Target, ribonuclease H from Pseudobutyrivibrio: MAKNNFYAVKNGRNPGIYKTWDECQKNTSGFSGAVFKGFPTLEEAKAYMEFEDSGKWDGALDLPDVYAFTDGSFNATTGVYGFGGFLHYSQVEPDIEIRGNGCDPDEATSRNVAGEVHGAVAAIEKAVELGLSELTIYYDYEGVAKWPTGLWKANKKISQFYVEKYSALKDKIHVKFVHVNAHTGIPGNEAADAMAKEEVGLSK

Starting binder, a 116-residue nanobody: EVQLQASGGGLVQAGGSLRLSCAASRSLDSSYISGWYRQAPGKQRELVASITSNGRTKYPDSVKGRFAISRDNAENTVYLQMNSLKPEDTAVYYCNTKLWGSGLFWGQGTQVTVSS

Predicted complex (target, then binder):
């Protein structure tokens, strides 16, 4: 069983990373709206503190200078998973398409989630390839943000792959995650969805 | 594919005003950012104004307070109102737009000449 050696307090009396439960408890016990979690390693605790869950993007907030929308899809008839999306890094250059598919049977058990993960990884890898210092990922599926921060345990091949890839990439680029509410009809998410469906043979 | 037609340029005295129009061949409903740029002879193209789908604008210091970008989705048009024009504003002005999933499109330039 993993032992907690660090406690990250996002919201409390004094936000920060603490080495003991007692310090964490002093900062969170009786504090309304406390947000915290324990981790085995300092690196995991730092990743949790750096995860920016600014709520759902409602279309009214400014877009950052460098961002991506990604989405996944799955064809249950063929067992193909895929992803679609685009990376914006310049107002004067076209967006870069983030798309692909796969059919690894072990990853396919995760259906469209496999596409969601591969899409996120592909966007981050492209941004690193371009030498970009930051990237905001607009995502729908919560695992895209919660697996790399350790908020969700990585129990499947696809989520373990994601955590491993993210750990290798995070030193090269600062990544922020912003959740997109599908009910708001955000066109960027719709464009990524259409591309993902095309990649798995479900396009009209 | 979107075609953009930039118009409204011309010759104007210093201190005068012009309004540029960038008319799109189809709906700009999926446009998430549009902009106006200018290029003087021998210089690099520079941003003059940008506007996002939710109406947020940006301007460089050289035109802030004098220029205003706006868009009219019913007319599929992006505007640049240029006031208090100076000879240094002389350039060819270009518009662009980026649409979700479709890409980046540029208009042809329109000449603005500001005489002293």
């Amino acid at each position: 069983m993993a032992k907690n050696n660090f406690y990250a307090v996002k919201n409390g009396r004094n936000p920060g990373i603490y080495k003991t439960w007692d310090e964490c408890q002093k900062n969170t016990s009786g504090f309304s709206g406390a947000v915290f979690k324990g981790f085995p390693t300092l690196e995991e605790a730092k990743a949790y503190m750096e995860f920016e869950d600014s709520g759902k993007w409602d279309g009214a907030l400014d877009l950052p200078d460098v961002y991506a929308f990604t989405d996944g899809s799955f064809n249950a008839t063929t067992g193909v998973y895929g992803f679609g999306g685009f990376l914006h890094y310049s107002q004067v250059e076209p967006d870069i398409e983030i798309r692909g598919n796969g059919c690894d049977p072990d990853e396919a058990t995760s259906r469209n989630v496999a596409g969601e993960v591969h899409g996120a990884v592909a966007a981050i890898e492209k941004a690193v390839e371009l030498g970009l210092s930051e990237l905001t990922i607009y995502y729908d599926y919560e695992g895209v943000a919660k697996w790399p921060t350790g908020l969700w345990k990585a129990n499947k091949k696809i989520s373990q792959f994601y955590v491993e890839k993210y750990s290798a990439l995070k030193d090269k680029i600062h990544v922020k995650f912003v959740h997109v509410n599908a009910h708001t009809g955000i066109p960027g998410n719709e464009a990524a969805d259409a591309m993902a469906k095309e990649e798995v043979g479900l396009s009209k | 594919e979107v075609q953009l037609q930039a118009s409204g340029g011309g010759l104007v005295q210093a201190g005068g005003s012009l309004r540029l129009s960038c008319a799109a061949s189809r709906s700009l409903d999926s446009s998430y950012i549009s902009g106006w740029y200018r290029q003087a002879p021998g210089k690099q193209r520079e941003l003059v104004a940008s506007i996002t789908s939710n109406g947020r604008t940006k301007y460089p210091d050289s035109v802030k307070g004098r220029f205003a970008i706006s868009r009219d989705n019913a007319e599929n048009t992006v505007y640049l109102q240029m006031n208090s024009l100076k000879p240094e504003d002389t350039a060819v002005y270009y518009c662009n737009t980026k649409l979700w999933g479709s890409g980046l499109f540029w208009g042809q330039g329109t000449q603005v000449t500001v005489s002293s």

Numbering runs sequentially along each chain, not by an antibody scheme. All structures and binding outcomes here are computed, and none is measured.

The site includes a target loop from Ser90 to Asp95, another carrying Asp62 and Asp65, and a largely nonpolar patch around Leu63, Phe69, Phe86 and Pro187. The nanobody's CDR3 reaches the first loop and the patch, while CDR2 faces the second loop. Each mutant is built on the template, the best design so far, and compared with it.

## Mutant 1

After S30G and R56T, the binder shows a predicted gain in affinity over the starting design. In CDR2, Arg56 forms a salt bridge with target Asp62, and Thr56 replaces it with a hydrogen bond. The binder's Thr52 and Asn54 now bond to Asp62 too, so the shorter side chain may let several donors gather around one carboxylate. Position 30 has no steady contact either way. Both mutations enter the template.

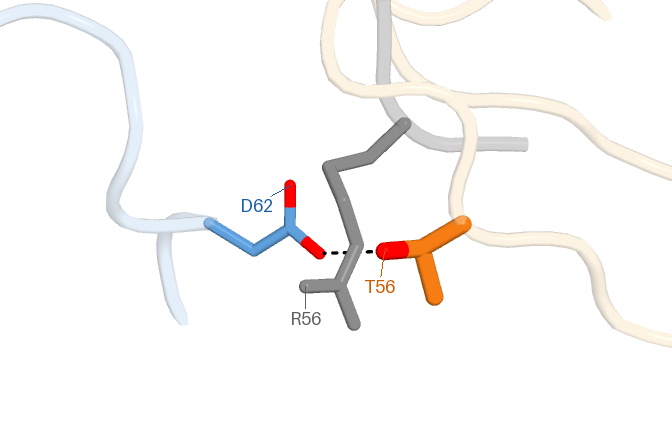
R56T beside target Asp62, with the old side chain in gray, the new one in orange and the target in blue. Here and below, any dashes link polar atoms that lie close in one sampled model; a bond that most other predictions lack is treated as absent in the text.

## Mutant 2

Quick pass on K58D and K98R: they are predicted to hurt binding badly. The mutant has no reliable pose, so only the old contacts offer clues. Lys98 in CDR3 bonds to the target's His88, Asp95 and the backbone of Ser90 and Glu93, an arrangement that a broader guanidinium may fit poorly. Asp58 could also be repelled by target Asp65, which Lys58 grazes. The template stays.

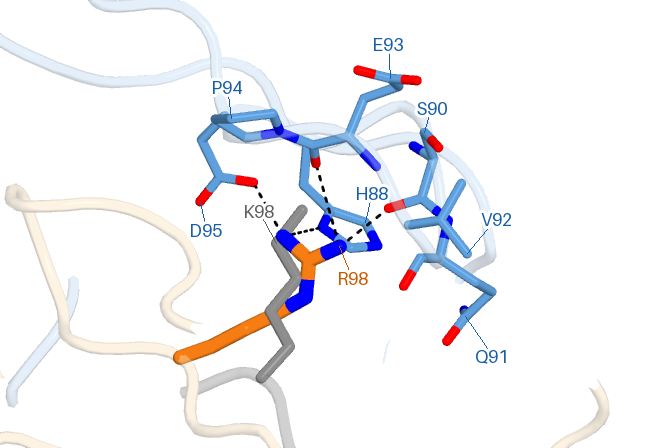
K98R with target His88 and Ser90 through Asp95.

## Mutant 3

Consider G30S, T56R and L99F, which worsen computed binding. The first two restore starting residues. Arg56 only brushes target Asp62, and the binder's Thr52 loses its hold there, again suggesting that a short residue suits position 56. Binder Tyr32 regains bonds to target His88 and Asp95, evidently without compensating. Positions 30 and 99 make no steady contact. None is kept.

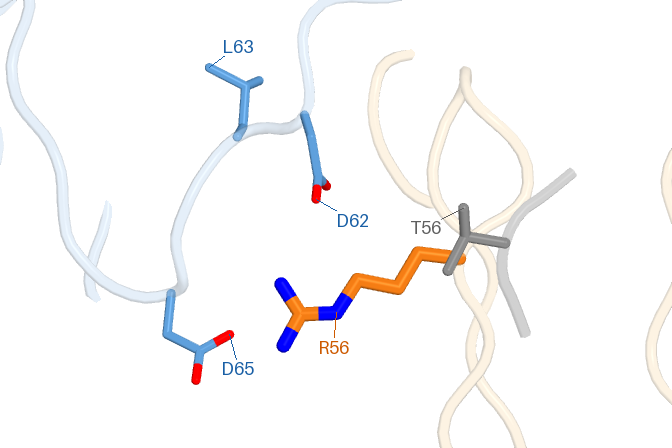
T56R near target Asp62, Leu63 and Asp65.

## Mutant 4

As far as modelled binding goes, the set K98D, G101A and L104F is very detrimental. No dependable pose emerges. Asp98 puts a negative charge where lysine pairs with target Asp95, making repulsion a likely contributor. The other mutations enlarge Gly101, whose backbone bonds to Asp95, and Leu104, which rests on target Val92, Glu93 and Pro94. All three are dropped.

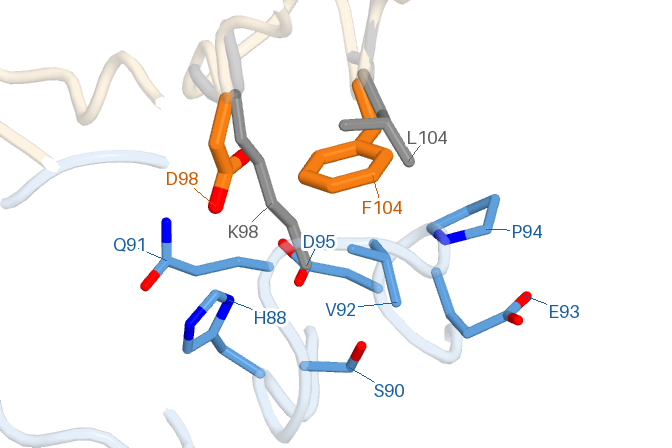
K98D and L104F laid onto the template's pose, with target His88 and Ser90 through Asp95.

## Mutant 5

After Y32P, N54S and S102G, the binder is expected to gain affinity over the template. Ser102 has no steady contact, whereas Gly102 forms a backbone-to-backbone hydrogen bond with target Asp95, perhaps through glycine's conformational freedom. Ser54 gives up contact with target Ala60 but keeps the Asp62 bond. Pro32 lightly touches target Leu63 and Tyr67, and the binder's Trp100 trades target Tyr67 for Phe69, Phe86 and Gly188. The credit cannot be divided, and all three carry forward.

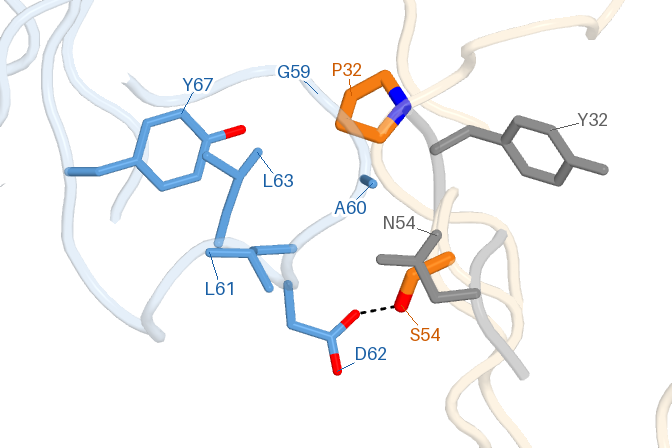
N54S and Y32P with target Gly59 through Leu63 and Tyr67.

## Mutant 6

Quick pass on T56R, K98R and G102K: predicted binding suffers heavily. The model finds no trustworthy pose. Threonine's bond to target Asp62, lysine's network around Asp95 and glycine's backbone bond to Asp95 are all put at risk by bulkier residues. Positive charge alone appears insufficient for this acidic surface. The template is unchanged.

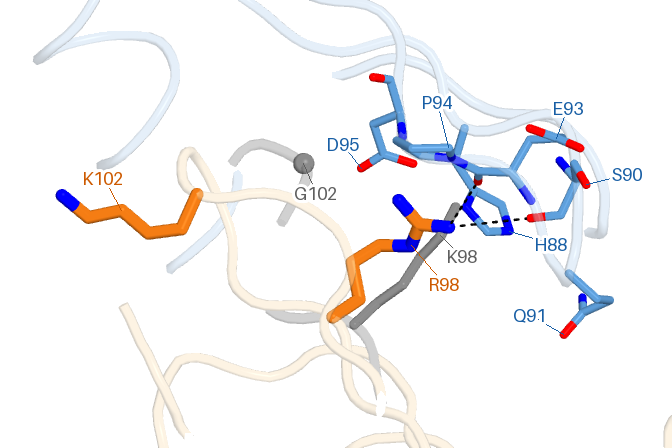
K98R and G102K with target His88, Ser90, Gln91 and Glu93 through Asp95.

## Mutant 7

Consider I33L and G102R, which weaken predicted binding. In CDR1, Leu33 lies against target Gln91 just as isoleucine does. Arg102 loses glycine's backbone bond to target Asp95 and makes no steady contact in return, so it is the likelier cause. The pair is set aside.

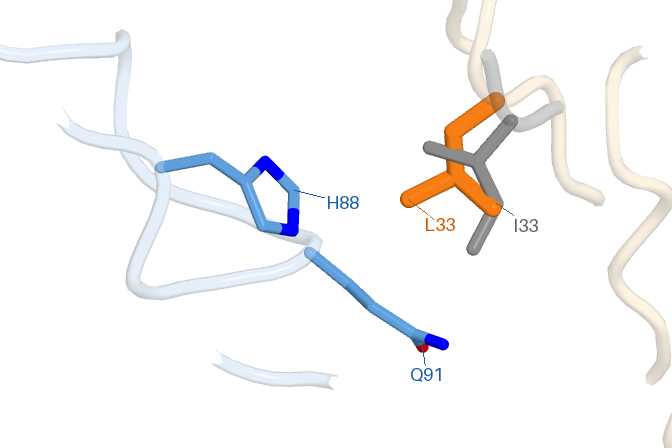
I33L beside target His88 and Gln91.

## Mutant 8

For computed binding, S54R with N96Y is strongly detrimental. The mutant cannot be placed with confidence. Ser54 bonds to target Asp62, and Asn96 in CDR3 bonds to the backbone of target Gln91. Either large replacement could crowd a spot that a compact polar group fills. Neither is retained.

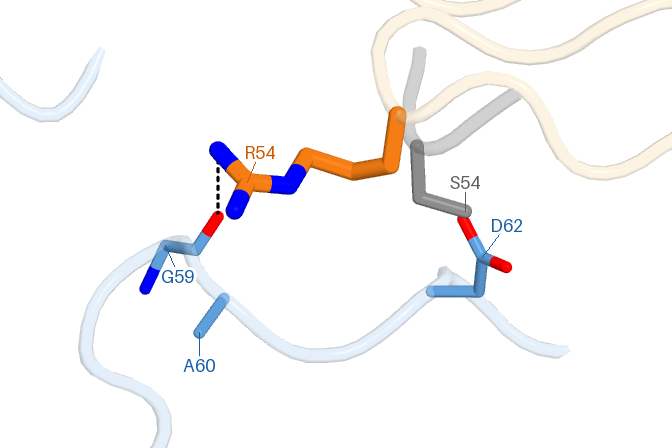
S54R near target Gly59, Ala60 and Asp62.

## Mutant 9

After S54Y, W100F and G101D, the binder shows a large predicted loss in affinity. Phe100 keeps target Leu63, Phe69, Pro187 and Gly188 but loses Trp57 and Phe86, suggesting that one ring cannot span the patch as tryptophan does. Tyr54 leaves target Asp62 for Gly59, Ala60 and Leu61. Asp101, like glycine, only skims the surface, but brings a charge near nonpolar residues. The template stands.

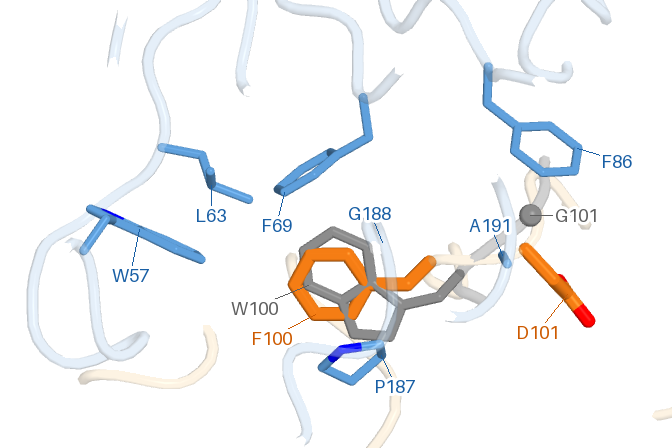
W100F and G101D with target Trp57, Leu63, Phe69, Phe86, Pro187, Gly188 and Ala191.

## Mutant 10

Quick pass on S54N and K98R: they hurt modelled binding severely. Arg98 keeps the salt bridge to target Asp95 and bonds to the loop backbone, but loses the hydrogen bond to His88. The binder's Ile33 and Tyr37 let go of target Gln91, and its Thr52 loses the Asp62 bond. Asn54 still bonds to Asp62, regains the Ala60 backbone and has served in earlier templates, so arginine displacing the loop is the more plausible explanation. Both are discarded.

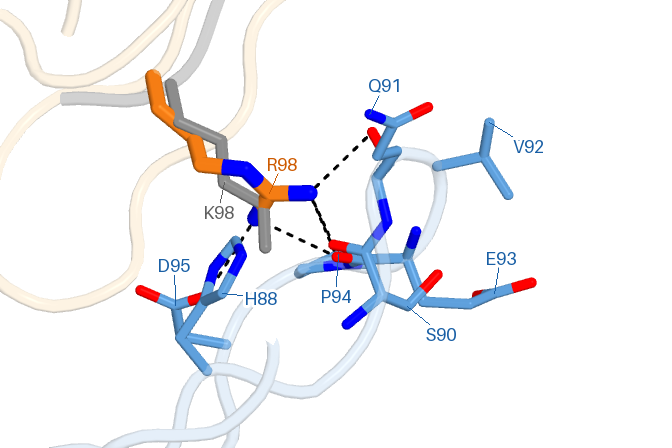
K98R against target His88 and Ser90 through Asp95.

## Mutant 11

Consider G102A and L104V, which greatly worsen predicted binding. Ala102 adds just a methyl group, yet the backbone bond to target Asp95 disappears. Val104 reaches only target Val92, where the longer leucine also covers Glu93 and Pro94. Both changes plausibly loosen the grip on this loop, despite a new contact between binder Trp100 and target Tyr67. Neither goes forward.

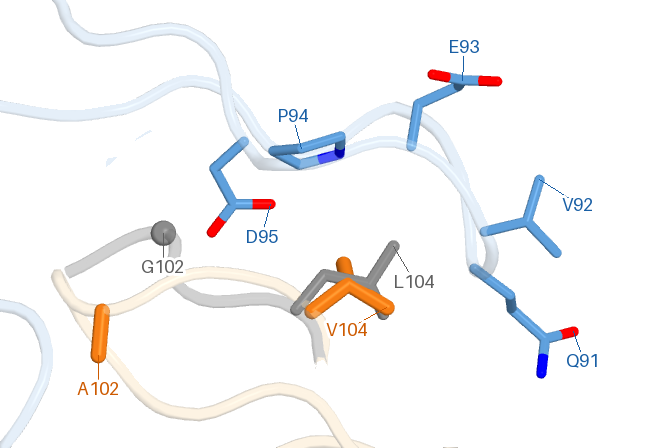
L104V and G102A along target Gln91 through Asp95.

## Mutant 12

As far as predicted binding goes, S54D with G101L is highly detrimental. Asp54 touches target Ala60 and Leu61, but replaces serine's bond to Asp62 with a like charge close by. Leu101 settles against target Ala191, while binder Gly102 loses its bond to Asp95 and binder Thr52 its bond to Asp62. Repulsion and a shifted CDR3 may both contribute. The template holds.

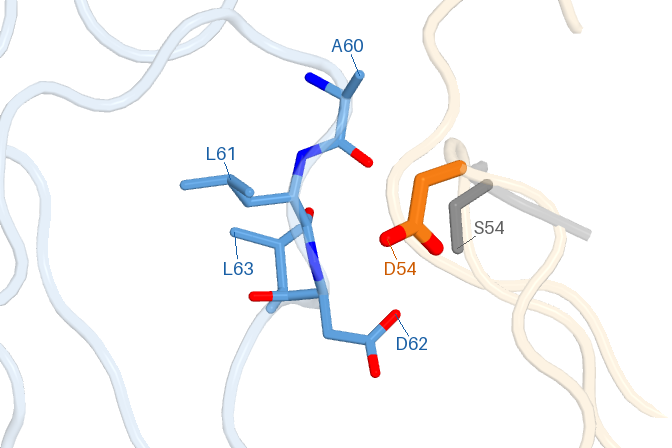
S54D beside target Ala60 through Leu63.

## Mutant 13

After S50Y and L104W, computed affinity falls far below the template's. No convincing pose is found. Ser50 in CDR2 sits at the edge of target Gln91, and Leu104 lies along target Val92 to Pro94. Large aromatics may simply lack room around this loop. Both are left behind.

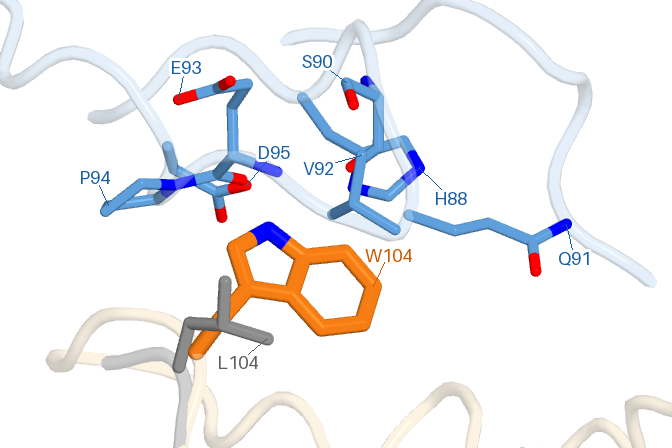
L104W laid onto the template's pose, with target His88 and Ser90 through Asp95.

## Mutant 14

Quick pass on I33L, L99Y and G103D: they are predicted to help binding. Leu33 preserves the packing against target Gln91, and CDR3 positions 99 and 103 have no steady contact before or after, so the contacts do not explain the gain. Leucine's presence here does strengthen the suspicion that G102R drives the loss in mutant 7. All three join the template.

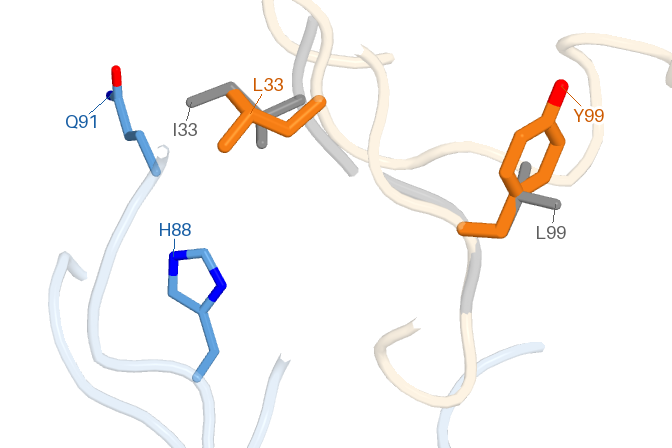
I33L and L99Y with target His88 and Gln91.

## Mutant 15

Consider S50Y and K98R, which sharply worsen expected binding. The pose is again unresolved. Tyr50 may crowd target Gln91, and Arg98 may disturb lysine's bonds to target His88, Asp95 and the loop backbone. Each has appeared only in much poorer mutants, though never alone. Neither is adopted.

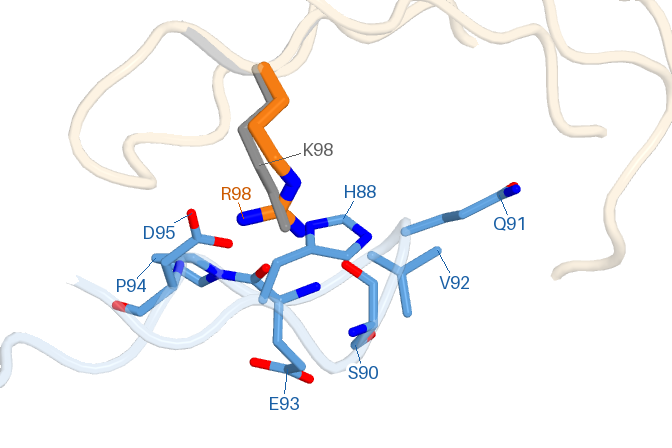
K98R laid onto the template's pose, with target His88 and Ser90 through Asp95.

## Mutant 16

For modelled binding, the combination of K58S, N96T and G102E is very detrimental. With no reliable pose, the causes are inferred. Ser58 cannot make lysine's salt bridge to target Asp65, Thr96 may not reach the target's Gln91 backbone as asparagine does, and Glu102 puts an acid beside target Asp95. The template remains.

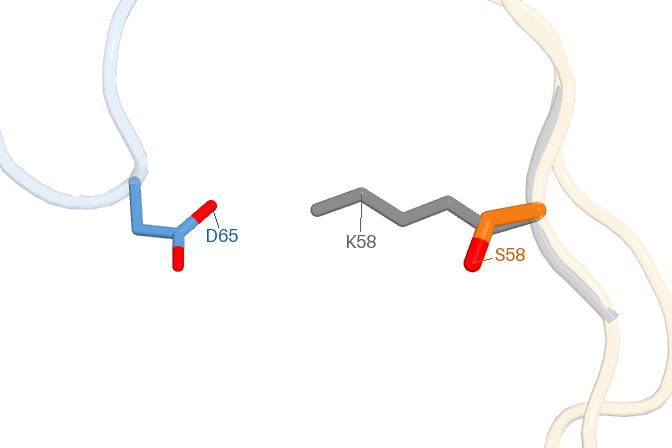
K58S laid onto the template's pose, beside target Asp65.

## The resulting design

Mutant 14 is the best overall, with a confidently modelled interface and predicted binding far better than the start. It carries S30G, Y32P, I33L, N54S, R56T, L99Y, S102G and G103D.

Final sequence: EVQLQASGGGLVQAGGSLRLSCAASRSLDGSPLSGWYRQAPGKQRELVASITSSGTTKYPDSVKGRFAISRDNAENTVYLQMNSLKPEDTAVYYCNTKYWGGDLFWGQGTQVTVSS

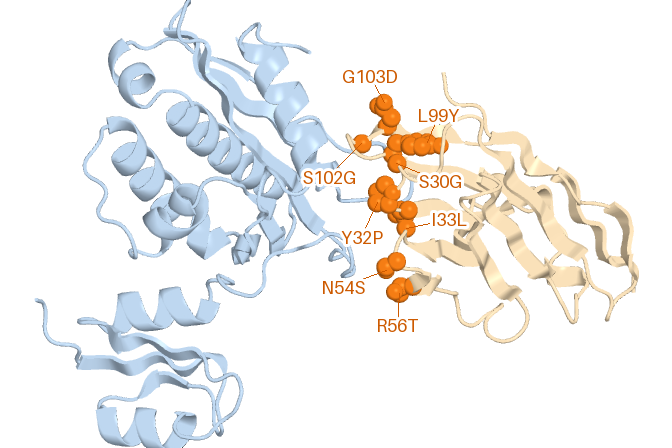
The final complex, with the target in pale blue, the binder in pale orange and side chains that differ from the start as orange spheres.

## What this target wants

Every mutant combines mutations, so preferences at single positions are inferences. At the target's Ser90 to Asp95 loop, the predictions favor a binder with lysine at 98, asparagine at 96, glycine at 102 for the backbone bond and leucine at 104. The binder's Leu33 and framework Tyr37 and Trp106 complete the hold on target Gln91 and Val92. The nonpolar patch is best covered by tryptophan at binder position 100, with glycine beside it at 101.

In CDR2, the predictions favor short hydroxyl donors, Thr52, Ser54 and Thr56, around target Asp62, and Lys58 opposite target Asp65. They disfavor arginine at 56 or 98, acids facing the target's aspartates, bulky residues at 50, 54 and 96, smaller or larger replacements for Leu104, and giving up either glycine at 101 or 102.